The target is a PIN domain-containing protein from Thermoprotei.

Target sequence: MMWGEKRAVRRVVVDTSLLMCSVEIGRNVAELIAESIEGALEIIVPSVVLEELDRLAESRGRRGILARIARLQVEKLMWEGQCKMLEVEPLKHDADAAIIELAAELDAYLASADEELRRRARRLGVRVLAYRRASRSLE

Starting minibinder sequence: SPADIILALYKDPGNQEAIDAFEKALENDDSILEVFETFEEVLQEAIKNGNKDKEKLKKVFLERLLQ

A model of the two together, with the target as the first chain:
Amino acid sequence: MMWGEKRAVRRVVVDTSLLMCSVEIGRNVAELIAESIEGALEIIVPSVVLEELDRLAESRGRRGILARIARLQVEKLMWEGQCKMLEVEPLKHDADAAIIELAAELDAYLASADEELRRRARRLGVRVLAYRRASRSLE
Amino acid sequence: SPADIILALYKDPGNQEAIDAFEKALENDDSILEVFETFEEVLQEAIKNGNKDKEKLKKVFLERLLQ
């Protein structure tokens, strides 16, 4: 072995808003993330995010249809080995807090289209990728 | 057809024509939801069984719809 090299694996936690946005704009969430982060990606979907998608999917309107498609996208990514679900317990019935705490524990980015969630994450020192509607990309 | 809509969305989740078709089909009745749920079941079985063959996935889905 010529060098002991630790390959950088970038862990990225995603929230419901990003998954919904990716469907709306027609872009694979894994490709969206890969454009803004170098290295091997490990995409993490917190269990509370899947629970929220399932609740949204109960609606018969377009938002419910998009939530079903977002849920299907997560299953496809798991089938392809591009993401995994991690079980999290909502802190004080606050799913957003659970998402942020998971990202902090994993030393992961939080990728989100939700400005308030990103603001809370930044206050806790969590690195964020902000979805920008104007550029249809993460920054 | 409902099956074609679901397969298009599986291939490309952002396919706007397929999303519009899904919405239009749902205005008529719930059959598109039943087809979607059948596909979810087939996909979950493929994940559980470690099946990575897309053609087999599609074949199983279509066969299940005939039952």

All structures and binding changes described here are computed predictions, not measurements.

## Mutant E23L

The binder carrying E23L, in helix 2, is predicted to fall far short of the starting design, which remains the current lead. Glutamate lies against the target's R62 and I65 and forms a salt bridge with R62. Leucine keeps the packing but cannot pair with arginine, and the binder's D20 also loses its bridge to R62. Despite new salt bridges elsewhere, charge pairing here appears important.

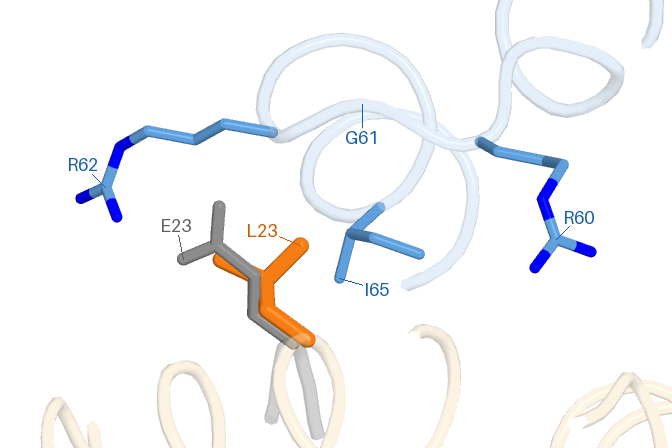
E23L beside target R60, R62 and I65, with the old side chain in gray, the new one in orange and target residues in blue. Dashes in these pictures mark polar contacts in a single prediction; the text counts only contacts that most of the models share.

## Mutant F39H

With the current lead as the baseline, F39H in helix 3 sharply lowers predicted affinity. Phenylalanine rests on the target's L72, whereas the histidine mutant cannot be placed reliably on the target. A smaller, more polar ring is probably a poor partner for leucine.

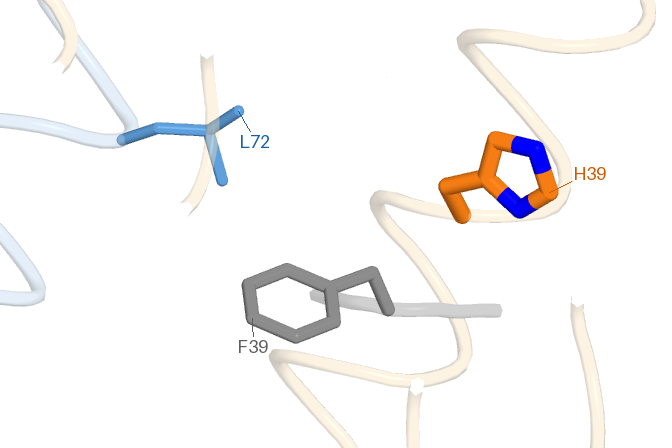
F39H beside target L72.

## Mutant D53T

If D53T is introduced into the loop before helix 4, binding is expected to weaken. Both aspartate and threonine only graze the target's W79, so the contacts do not explain the loss.

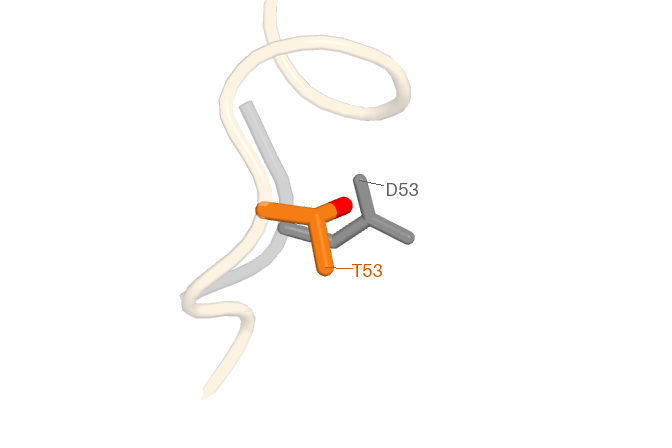
D53T, with no target residue close enough to be drawn.

## Mutant G14Q

Relative to the current lead, G14Q, in the loop after helix 1, weakens the modelled association. Glycine scarcely reaches the target's V23 and G26, while glutamine packs against G26 and R27 and hydrogen-bonds to Q73. These gains may be offset by the cost of ordering a long polar side chain, or by repulsion as the binder's E40 comes close to the target's E75.

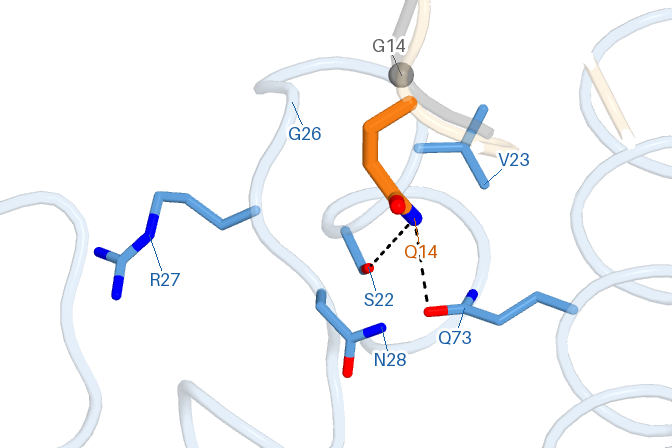
G14Q among target V23, G26, R27, N28 and Q73.

## Mutant D30G

Once D30G is made in helix 3, the predicted interaction is undermined. The salt bridge to the target's R60 disappears, and glycine makes no lasting contact. The binder's L26 also leaves R60, and its E37 loses a bridge to the target's R68. Both the missing charge and glycine's tendency to loosen helices could contribute.

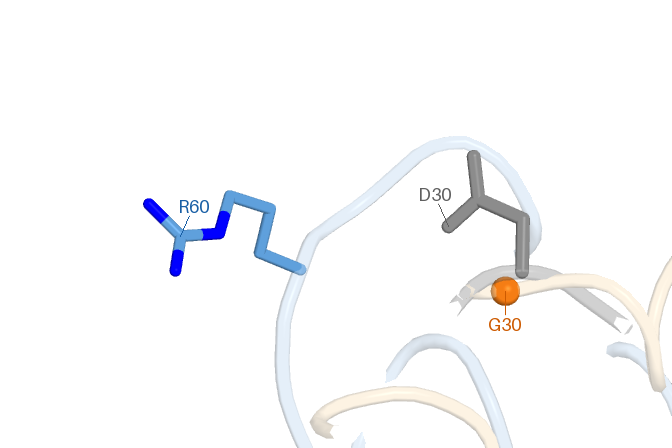
D30G beside target R60.

## Mutant G14V

The binder bearing G14V is predicted to stick to the target better than the current lead, and takes its place. Valine fills out the loop position that glycine left nearly bare, packing against the target's G26, R27 and N28. The binder's P13 and Q16 gain contacts too, though a few are lost elsewhere. Since glutamine fared worse here, the benefit probably comes from compact, nonpolar bulk.

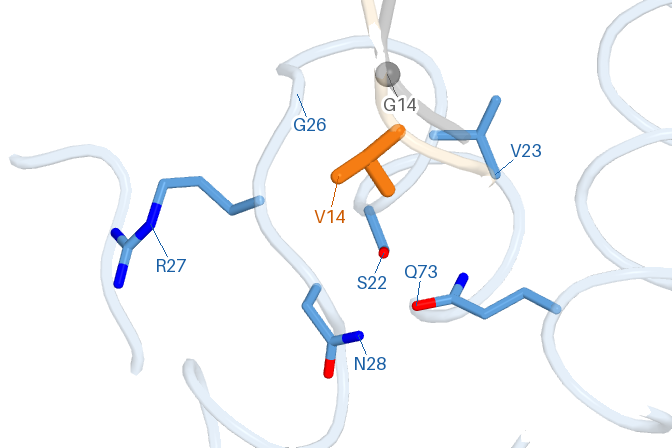
G14V among target V23, G26, R27, N28 and Q73.

## Mutant K54P

With K54P in helix 4, the binder is predicted to perform much like the current lead, and the mutation is not retained. In the G14V design, lysine forms a salt bridge with the target's E80, whereas proline has no persistent contact. That bridge seems dispensable.

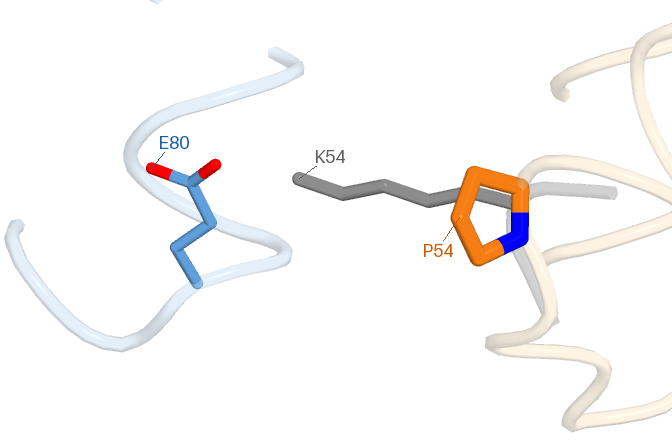
K54P beside target E80.

## Mutant F36A

Measured against the current lead's prediction, F36A in helix 3 greatly lowers computed affinity. Phenylalanine covers the target's R68 and L72, and with alanine no dependable binding arrangement emerges. A methyl group presumably cannot replace the broad surface that the ring offers these two side chains.

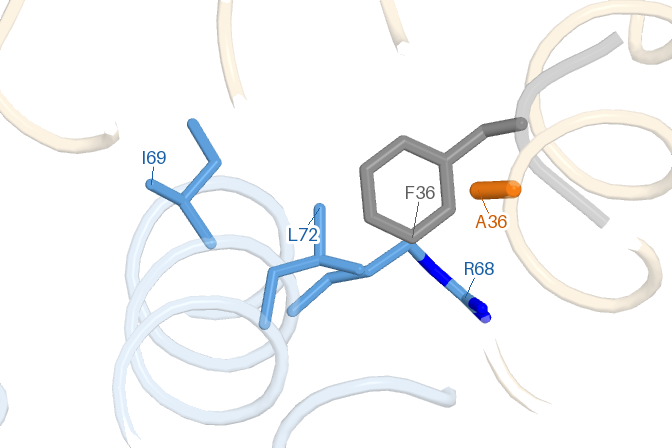
F36A facing target R68, I69 and L72.

## Mutant E40M

If E40M is introduced into helix 3, binding is expected to improve, making G14V/E40M the current lead. Glutamate has no consistent partner, but methionine lies across the target's R71, L72 and E75. Its flexible, uncharged chain likely suits both the leucine and the aliphatic stems of the charged residues, and it removes an acid near E75. Elsewhere, the binder's D20 regains its bridge to the target's R62, while its Y10 loses contact with L72.

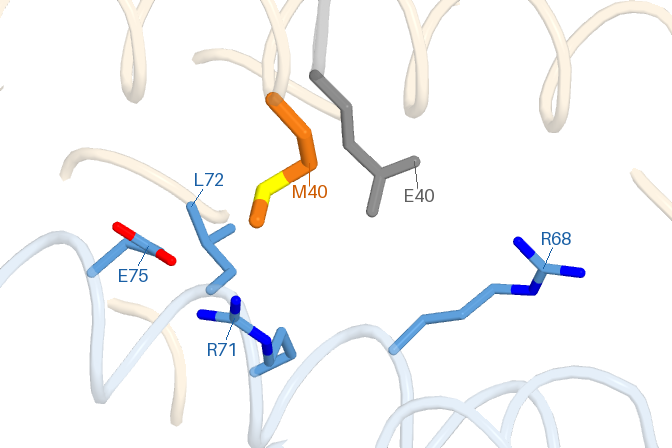
E40M facing target R68, R71, L72 and E75.

## Mutant F36D

Relative to the current lead, F36D severely weakens the predicted association. The ring's packing against the target's R68 and L72 gives way to an uncertain placement of the binder. Although aspartate could in principle pair with R68, this result and that of alanine suggest a need for a large, mostly nonpolar side chain.

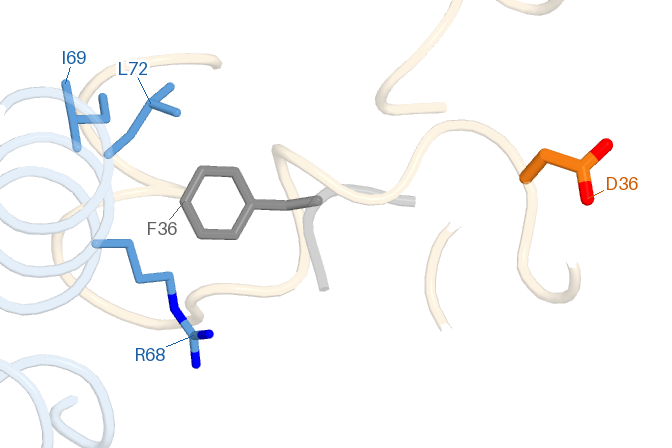
F36D, laid onto the earlier design's pose, near target R68, I69 and L72.

## Mutant Y10F

Once Y10F is made in helix 1, the modelled interaction is strengthened, and G14V/E40M/Y10F becomes the current lead. Both residues pack against the target's K76 and hydrogen-bond to it through their backbone. Phenylalanine also reaches the target's W79, and the binder's I47 gains contact with M78. Removing the hydroxyl plausibly lets the ring settle against the tryptophan without burying a polar group.

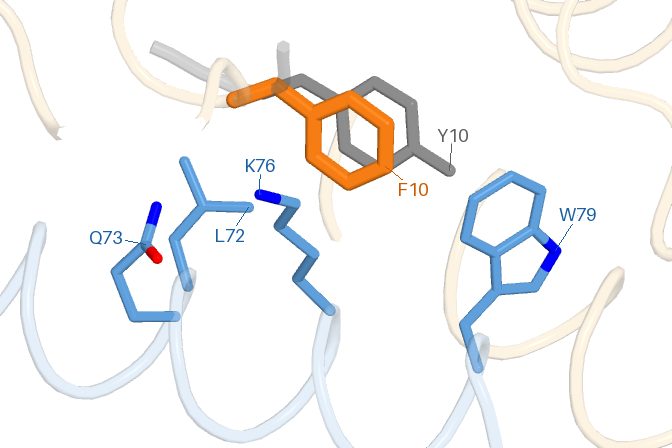
Y10F among target L72, Q73, K76 and W79.

## Mutant D12G

The binder bearing D12G, in the loop after helix 1, is predicted to hold the target about as well as the current lead, which stands. Aspartate hydrogen-bonds to and packs against the target's N28, while glycine merely brushes K76. The N28 contact either adds little or is offset by new packing of the binder's V14 and L26 on the target's I69 and R60, respectively.

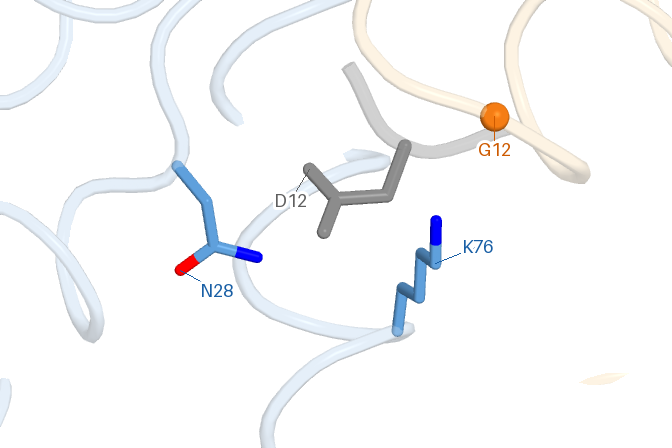
D12G near target N28 and K76.

## Mutant L43F

With L43F in helix 3, predicted performance roughly matches that of the current lead, so leucine stays. Leucine contacts the target's E75 and W79, and phenylalanine extends this to L72 and K76. However, the binder's Q44, I47 and L57 each lose a contact, suggesting that the larger ring redistributes packing without a net gain.

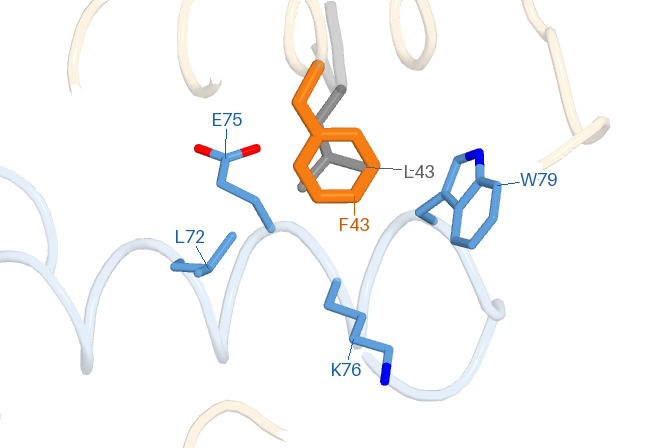
L43F among target L72, E75, K76 and W79.

## Mutant E23D

Taking the current lead as the baseline, E23D leaves predicted affinity about level and is not carried forward. Like glutamate, aspartate forms a salt bridge with the target's R62 and packs against I65. Together with the large loss for leucine, this implies that negative charge matters more here than chain length.

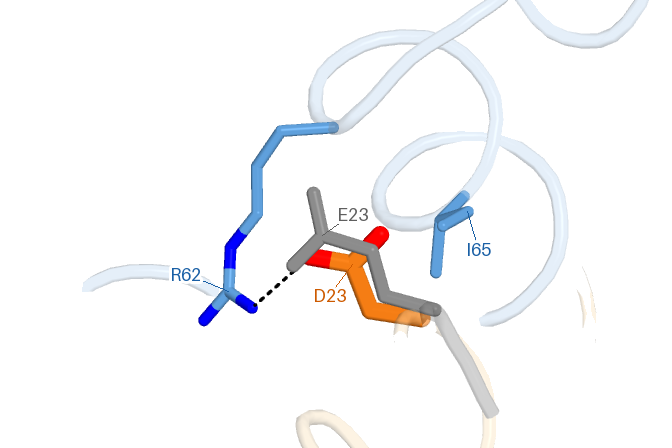
E23D beside target R62 and I65.

## Mutant F36Y

If F36Y is introduced, binding is expected to stay about the same, and the current lead is kept. Tyrosine preserves phenylalanine's packing on the target's R68 and trades the L72 contact for a hydrogen bond to the R68 backbone. Unlike alanine and aspartate, it retains an aromatic ring, which appears to be the essential feature.

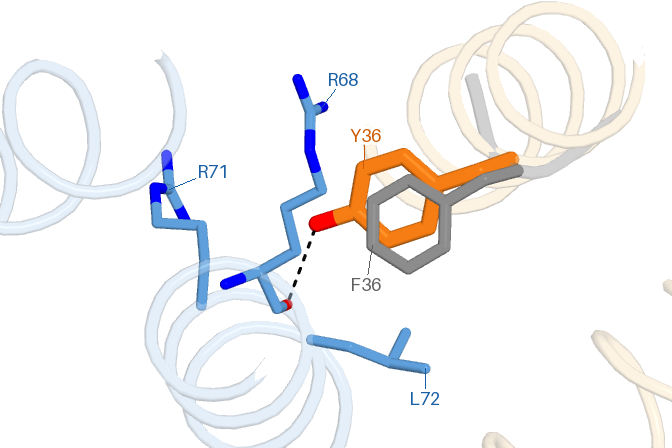
F36Y facing target R68, R71 and L72.

## Mutant L43Q

Relative to the current lead, L43Q weakens the computed association drastically and is discarded. Leucine sits against the target's E75 and W79, but the glutamine mutant has no well-defined position on the target. Because phenylalanine is tolerated, the likely cause is a polar amide in a site that prefers hydrophobic packing.

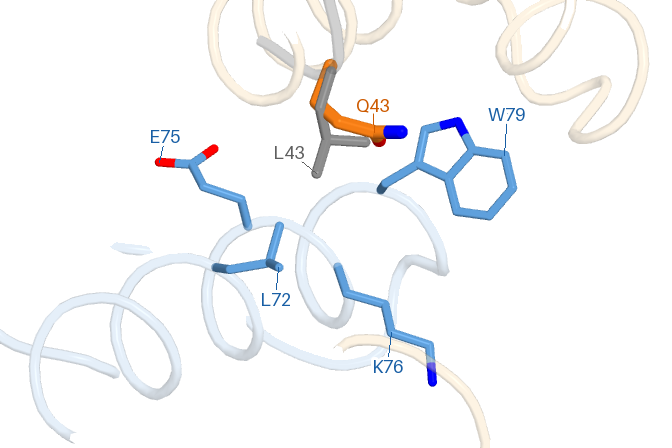
L43Q, laid onto the earlier design's pose, near target L72, E75, K76 and W79.

## The resulting design and the target's preferences

The best design overall is Y10F/G14V/E40M. It is predicted to bind far better than the starting design, with a confidently modelled interface.

Final sequence: SPADIILALFKDPVNQEAIDAFEKALENDDSILEVFETFMEVLQEAIKNGNKDKEKLKKVFLERLLQ

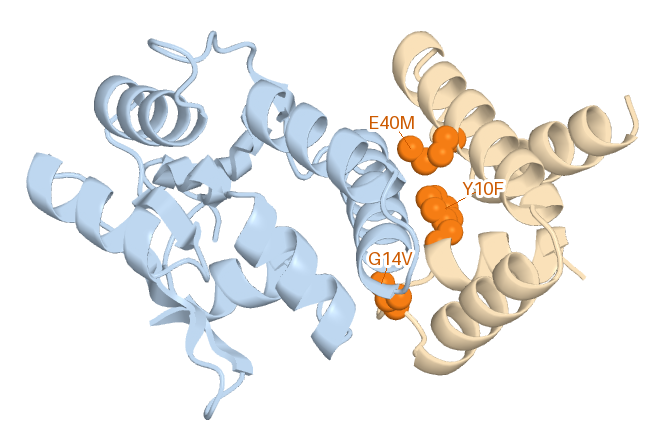
The final complex, with the target in pale blue, the binder in pale orange and the side chains of Y10F/G14V/E40M as orange spheres.

The predictions favor a largely hydrophobic binder face along the target helix that runs from R62 to W79. Binder helix 3 carries much of this interface. It does best with an aromatic ring at position 36 against the target's R68, phenylalanine at 39 against L72, methionine at 40 across R71, L72 and E75, and leucine or phenylalanine at 43 against E75 and W79. Outside this helix, phenylalanine is preferred to tyrosine at binder position 10, beside the target's K76 and W79, and compact valine is preferred to glycine or glutamine at 14.

Charge helps at particular sites. The predictions favor either acid at binder position 23, paired with the target's R62, and aspartate over glycine at 30, near R60, whereas the side-chain contacts of the binder's D12 and K54 appear expendable. They disfavor threonine at 53, for reasons that remain unclear. The changes most to be avoided, according to the predictions, are removing the charge at 23, replacing the ring at 36 with a small or acidic side chain, and introducing a polar residue at 39 or 43.